Mutating a minibinder against a glyoxalase

The target is a glyoxalase from Actinomycetes, possibly a single domain of it: MIFARDPETSCRWYTEHVLRLESTALQVDSGFWFVEVDGVEIGFHPADDERNPFGASVVAYFATGNLSTHREELLAAGARHHRGPLVIDGGRSICQLVDPFGGIFGLDGPP

The starting minibinder is: DRTIYAGFSMPADDDPSEEAIARALRANGFEVTRVEKVSDDGSYYPFNATRRSPRNNPPKRYRLDVFAFRFDGEVIVLARIKRLS

Co-folded model of the target and the binder:
Amino acid sequence: MIFARDPETSCRWYTEHVLRLESTALQVDSGFWFVEVDGVEIGFHPADDERNPFGASVVAYFATGNLSTHREELLAAGARHHRGPLVIDGGRSICQLVDPFGGIFGLDGPP
Amino acid sequence: DRTIYAGFSMPADDDPSEEAIARALRANGFEVTRVEKVSDDGSYYPFNATRRSPRNNPPKRYRLDVFAFRFDGEVIVLARIKRLS
Repeated sequence: MIFARDPETSCRWYTEHVLRLESTALQVDSGFWFVEVDGVEIGFHPADDERNPFGASVVAYFATGNLSTHREELLAAGARHHRGPLVIDGGRSICQLVDPFGGIFGLDGPP
Repeated sequence: DRTIYAGFSMPADDDPSEEAIARALRANGFEVTRVEKVSDDGSYYPFNATRRSPRNNPPKRYRLDVFAFRFDGEVIVLARIKRLS
């Protein structure tokens, strides 16, 4: 789950650049914006007038087939560096970036 | 080449317990049951889970493989998510 001041705009950005899906993958149900990837639903919720305390400490990670290349593309698309990359077991790495809206998210996959 | 998965991480205390991990998963909207007969490799905690959502009918089922590791001096818990049904 991802919290954003503008869930629709955030959902579109992630769908296009992080998930690399067509805009038709974007879904909304009773004001809840989401996208489904490989059977997993990714929801976008309003970060209301105050921060959601639990949501503020949670970082969503997205699988990628090439972390280094995907990270560079996201930087070009308006993201900013936050942490990493860090090599973890199994030949995978993670990193964290800041989306154009100030939210932190991560990538997980081969470097 | 690889399937894209959604996952999440959370800050954790040093050496988080299985119960603390399950509580954190429940706070993030999962109803979880520990997988019995876990491989005792020791590097992760597998859970079967369902996601609470008004749109789940029937509820979707997931496998969560949860890892704890150190990232820039902070211990974090990373859950990797795979849909089962």

Every structure and outcome here is a prediction, with no affinity measurement behind it.

What do R2N, R55A and F71W do to the starting design, our first template? Binder Arg2 has no steady contact, Arg55 meets target Asp29, Phe32 and Glu41, and Phe71 lies against target Arg83, Gly84, Leu86, Ile94 and Gln96. The calculation is indifferent, so the template stays. Trp71 adds target Cys95 and a backbone hydrogen bond to target Arg83, and Asn2 reaches target Val37, but Ala55 loses its partners. Gains and losses may cancel.

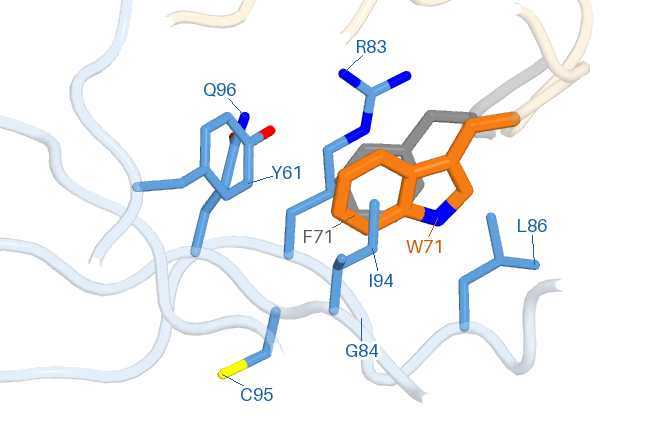
F71W near target Arg83, Leu86, Ile94 and Cys95, with the old side chain gray, the new one orange and target residues blue. Dashes in these pictures mark polar contacts in a single prediction; the discussion ignores those that don't recur across predictions.

How do T3H, F8Y and R80F fare? Binder Thr3 rests on target Asp38, Phe8 grazes the target's Val58 to Tyr61 stretch, and Arg80 pairs with target Asp108 near the like-charged Arg92. The variant is disfavored by the calculation. It cannot be placed reliably, so contacts offer no explanation.

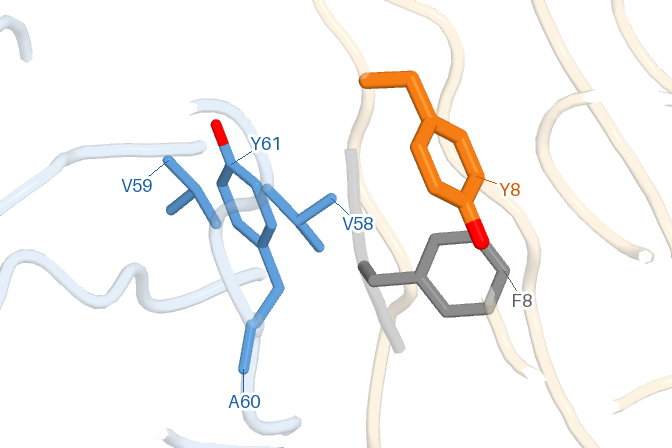
F8Y laid onto the template's pose, beside target Val58 to Tyr61.

What follows from A6T, G7M, Y62F and R83V? Binder Ala6 touches target Ile42, Gly7 pairs backbones with target Tyr61, Tyr62 has no steady partner, and binder Arg83 engages target Glu36 and Gly39. This is a poorer predicted binder. The pose shifts, Thr6 meets target Tyr61, and the binder's first strand loses its backbone bonds to the target. Val83 cannot keep the Glu36 salt bridge, and both losses probably matter.

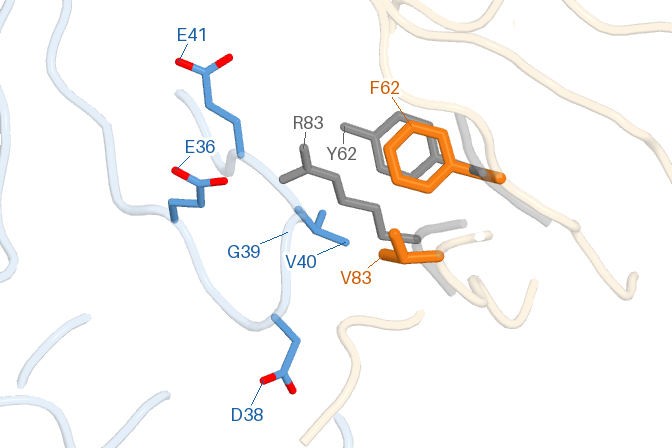
R83V and Y62F near target Glu36, Gly39 and Val40.

What about R55A, Y62K, F69N and R80L? Binder Arg55 and Arg80 form salt bridges with target Glu41 and Asp108, Tyr62 is unengaged, and Phe69 covers target Leu86, Ile88 and Ile94. The calculation strongly disfavors them and finds no trustworthy placement. Small, polar asparagine seems ill suited to that hydrophobic patch, though this step does not isolate it.

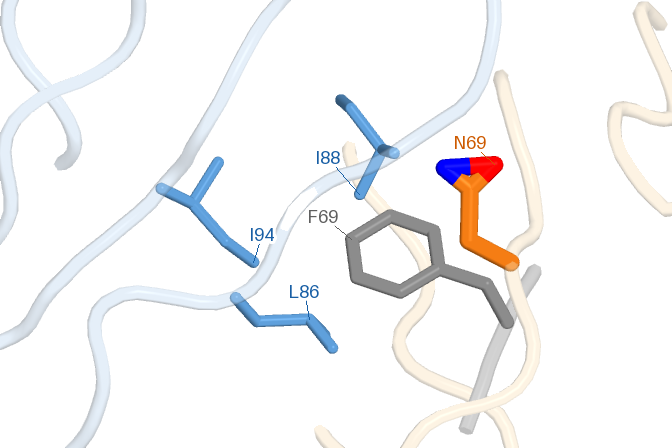
F69N with target Leu86, Ile88 and Ile94.

How does the template respond to I4V, S9P, R55L and R80K? Binder Ile4 touches target Leu19 and Val37, Ser9 hydrogen-bonds to target Val59 and Tyr61, and the two arginines hold the salt bridges just described. Predicted binding is about level, and the template stays. Both bridges go, while Leu55 lies against target Asp29, Phe32 and Phe34. The first strand slides, pairing binder Thr3 instead of Tyr5 with target Ala63 and bringing Val4 to target Ile42 and Phe62. Proline lacks a backbone NH, which plausibly upsets the old pairing.

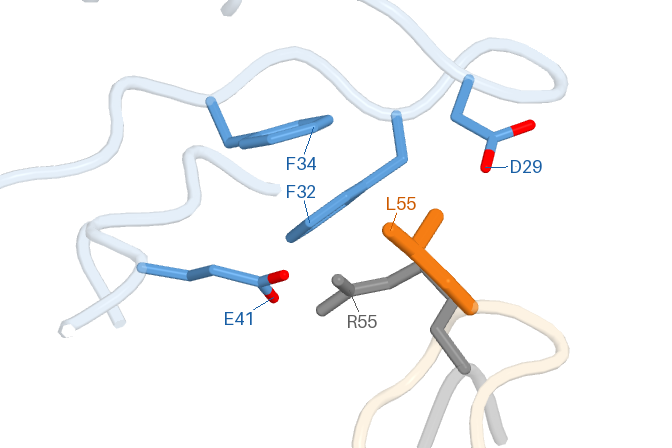
R55L near target Asp29, Phe32, Phe34 and Glu41, with the old binder laid onto the new pose.

What comes of Y5R, G7I and E74W? Binder Tyr5 and Gly7 pair backbones with target Ala63 and Tyr61, and Glu74 forms a salt bridge with target Arg83. The result is a far poorer predicted binder, with no dependable position on the target. Altering the paired strand while removing a charge pair may be too disruptive.

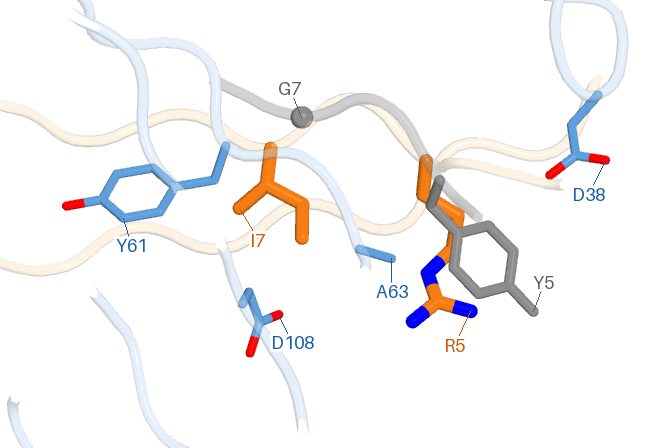
Y5R and G7I near target Asp38, Tyr61, Ala63 and Asp108.

What happens when S9P, R55A and F71W are combined? Binder Ser9 bonds to target Val59 and Tyr61, Arg55 pairs with target Glu41, and Phe71 covers the target patch around Leu86 and Ile94. The calculation favors this variant, which becomes the template. Pro9 rests on target Ser57, Ala55 keeps only target Asp29, and the larger Trp71 again adds target Cys95 and the backbone bond to target Arg83. The strand slides as it did with the earlier S9P, so binder Thr3, Tyr5 and Gly7 now pair with target Ala63, Tyr61 and Val59. Each mutation has appeared in a neutral step, suggesting that the new register and the tryptophan help in combination.

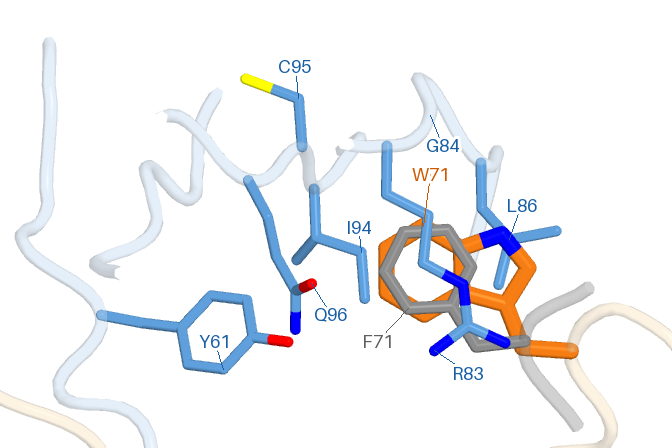
F71W among target Arg83, Gly84, Leu86, Ile94, Cys95 and Gln96.

Where do D1S, Y5P, S53T and F69P lead? Binder Asp1 brushes target Ala63, Tyr5 lies on target Tyr61 and Asp108, Ser53 hydrogen-bonds to target Glu41, and Phe69 touches target Ile88. The set is strongly disfavored by the calculation. Thr53 loses its bond, although both prolines keep the old contacts. Prolines inside two strands may strain the binder's sheet.

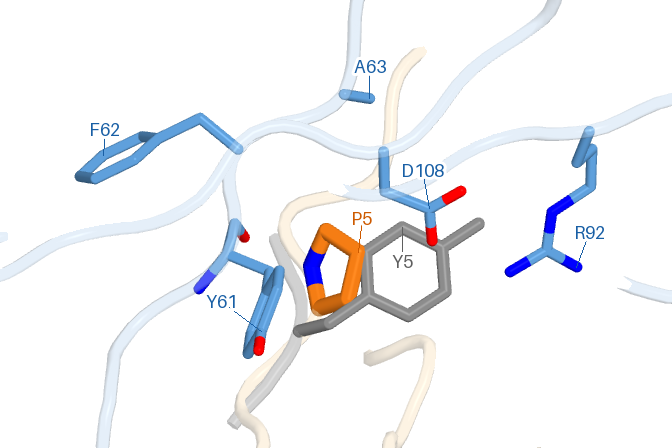
Y5P beside target Tyr61, Phe62 and Asp108.

What is the effect of P9K, P54L and R83Q? Binder Pro9 rests on target Ser57, Pro54 on target Glu41, and binder Arg83 engages target Glu36 and Gly39. They give a poorer predicted binder. Leu54 gains target Phe34 and a backbone bond to Glu41, but Lys9 finds no steady partner and neutral Gln83 loses the Glu36 salt bridge. The losses apparently outweigh the gain.

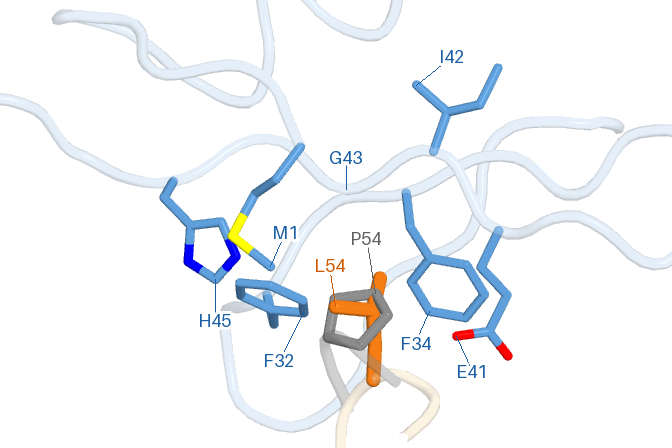
P54L near target Phe34 and Glu41.

How do A49T, P54I and K60R compare with the template? Binder Ala49 makes no steady contact, while Pro54 touches target Glu41 and Lys60 forms a salt bridge with it. The calculation disfavors them by a wide margin. None of the new side chains holds the target, and binder Arg83 loses target Glu36. This side of the interface seems to loosen, for reasons the contacts leave unclear.

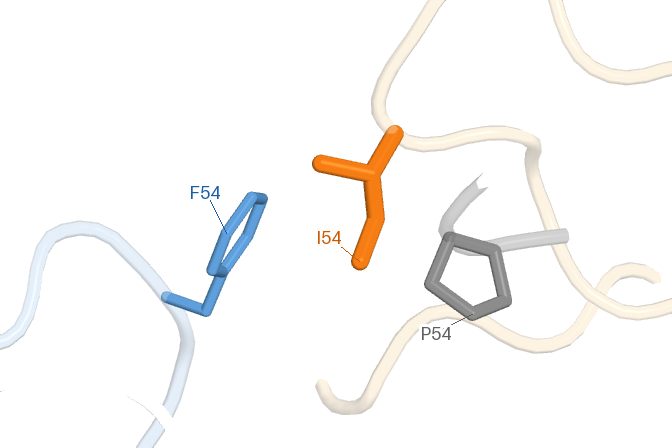
P54I with target Phe54, the old binder laid onto the new pose.

And if P54I and K60R come with T3S and R80K? Binder Pro54 and Lys60 again start at target Glu41, Thr3 pairs with target Ala63, and Arg80 now has no steady partner. This is a better predicted binder and the new template. Ser3 keeps the pairing, and Ile54 meets target Phe34 and Glu41, bonding to the latter through the backbone. Arg60 spans target Glu36 and Glu41 and bonds to the Gly39 backbone, a role that suits its broad guanidinium group. The contrast with the previous step suggests that A49T harms, that T3S or R80K helps, or both.

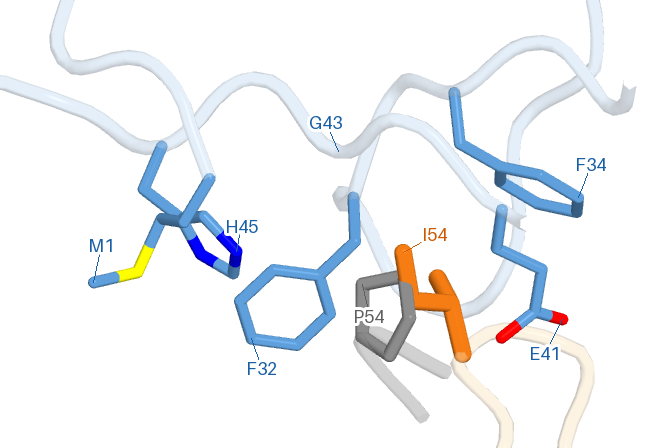
P54I beside target Phe32, Phe34 and Glu41.

What do D1S, I54P and E74D bring? Binder Asp1 skims target Ala63, Ile54 holds target Phe34 and Glu41, and Glu74 pairs with target Arg83. The variant is disfavored by the calculation. Ser1 and Asp74 preserve their contacts, but Pro54 loses hold, and neighboring Ser53 and Ala55 let go too. Restoring proline is the likeliest cause.

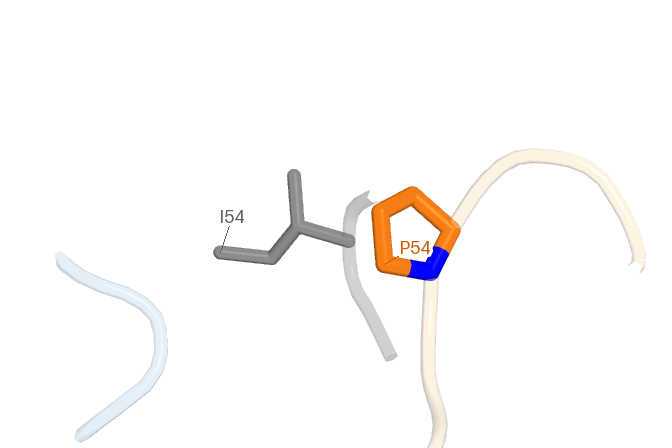
I54P with the old binder laid onto the new pose and no target residue close enough to draw.

How about F8Y, E74K and L78M? Binder Phe8 lies on target Val58, Glu74 pairs with target Arg83, and Leu78 touches target Tyr61. A poorer predicted binder results. Tyr8 keeps its contact and Met78 adds target Ile94, but Lys74 loses the salt bridge. Reversing a charge beside a target arginine is the natural suspect.

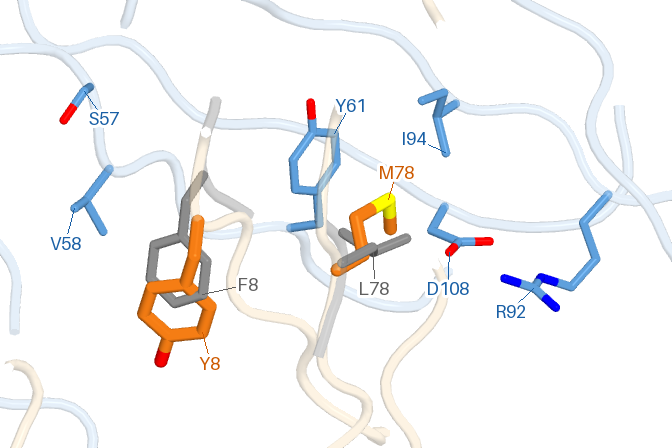
L78M and F8Y near target Val58, Tyr61 and Ile94.

What do Y5F, F8R and R70S change? Binder Tyr5 contacts target Tyr61 and Asp108, Phe8 rests on target Val58, and Arg70 only brushes target Leu86. The calculation strongly disfavors the trio and cannot settle on a binding mode. Arginine may be a poor neighbor for the valine, or the tyrosine hydroxyl may matter, but neither is tested alone.

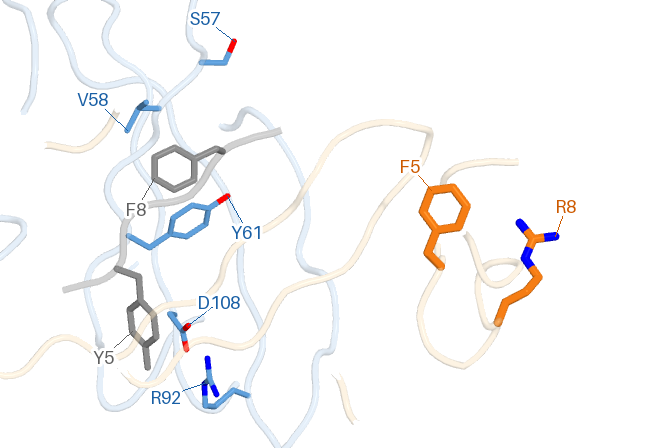
Y5F and F8R laid onto the template's pose, near target Val58, Tyr61 and Asp108.

How do G7L, P9S, S53K and R70K turn out? Binder Gly7 pairs with target Val59, Pro9 touches target Ser57, Ser53 bonds to target Glu41, and Arg70 skims target Leu86. This is a much poorer predicted binder. Leu7 touches target Tyr61 but loses the backbone pairing, and Lys53 and Ile54 both come away from the target. Every larger residue tried at position 7 belongs to a disfavored variant, hinting that space there is tight.

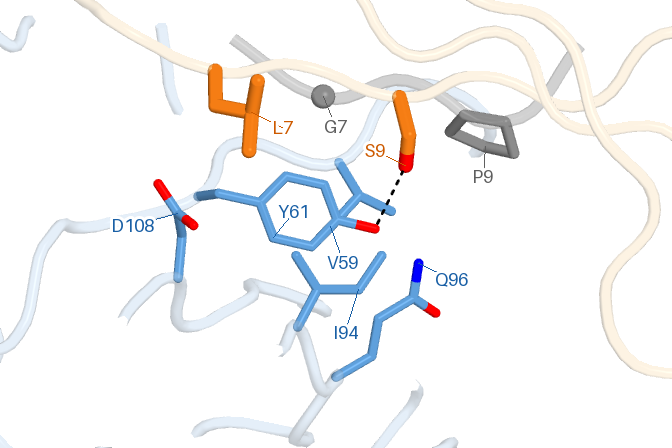
G7L and P9S near target Val59 and Tyr61, with the old binder laid onto the new pose.

What results from R70W, W71V and L78E? Binder Arg70 lies just within reach of target Leu86, Trp71 spreads across target Arg83, Gly84, Leu86 and Ile94 to Gln96, and Leu78 touches target Tyr61. The calculation disfavors them. Val71 retains only Leu86, Trp70 makes no steady contact, and Glu78 pairs with target Arg92 but approaches the like-charged Asp108. Lost hydrophobic cover probably contributes, since binder Phe69 also leaves Leu86 and Ile94.

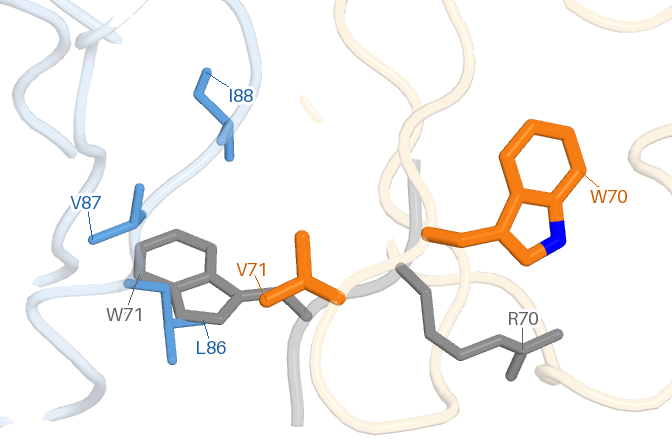
W71V and R70W near target Leu86, Val87 and Ile88, with the old binder laid onto the new pose.

What is the verdict on D1S, A6M and Y45W? Binder Asp1 and Ala6 only graze target Ala63 and Val59, and Tyr45 has no steady contact. The variant is favored by the calculation and becomes the template. Met6 reaches target Val58, Ser1 brushes target Asp38, and binder Arg2 gains hydrogen bonds to target Leu19 and Asp38. Longer hydrophobic reach and a better anchored N-terminus may both help, while contacts reveal no role for Trp45.

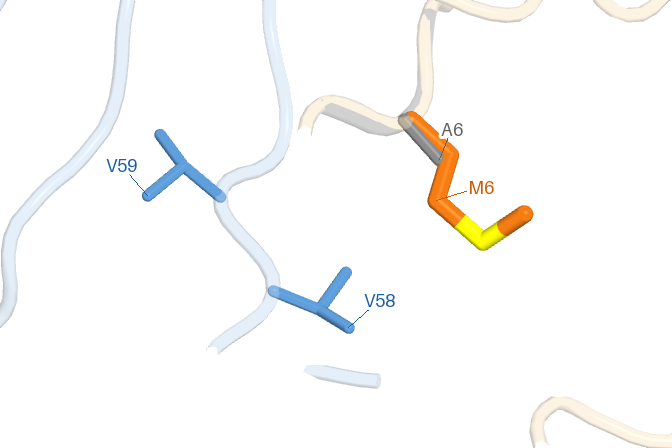
A6M beside target Val58 and Val59.

This design is the best overall, a far better predicted binder than the start, and its interface is modelled with confidence. It carries D1S, T3S, A6M, S9P, Y45W, P54I, R55A, K60R, F71W and R80K: SRSIYMGFPMPADDDPSEEAIARALRANGFEVTRVEKVSDDGSYWPFNATRRSIANNPPRRYRLDVFAFRWDGEVIVLAKIKRLS

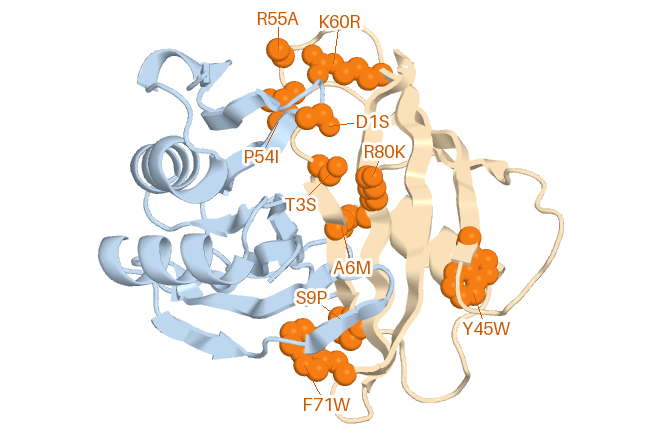
The final complex, with the target pale blue, the binder pale orange and side chains that differ from the start as orange spheres.

The predictions favor a binder that extends the target's sheet, with Ser3, Tyr5 and Gly7 pairing against target Ala63, Tyr61 and Val59. Hydrophobic Ile4 and Met6 fill in alongside, and Pro9 accompanies this register. Large aromatics at binder positions 69 and 71 cover the target's Leu86 and Ile94 patch. Target Glu36 and Glu41 suit arginines at binder positions 60 and 83, with Ser53 bonding to Glu41 and hydrophobic Ile54 reaching target Phe34. Target Arg83 suits acidic partners at binder positions 72 and 74.

Although mutations were always tested in groups, the predictions argue against bulk at position 7, replacing Tyr5 or Phe8, shrinking the aromatics at 69 and 71, returning proline to 54, and removing the positive charge at 83 or the negative charge at 74.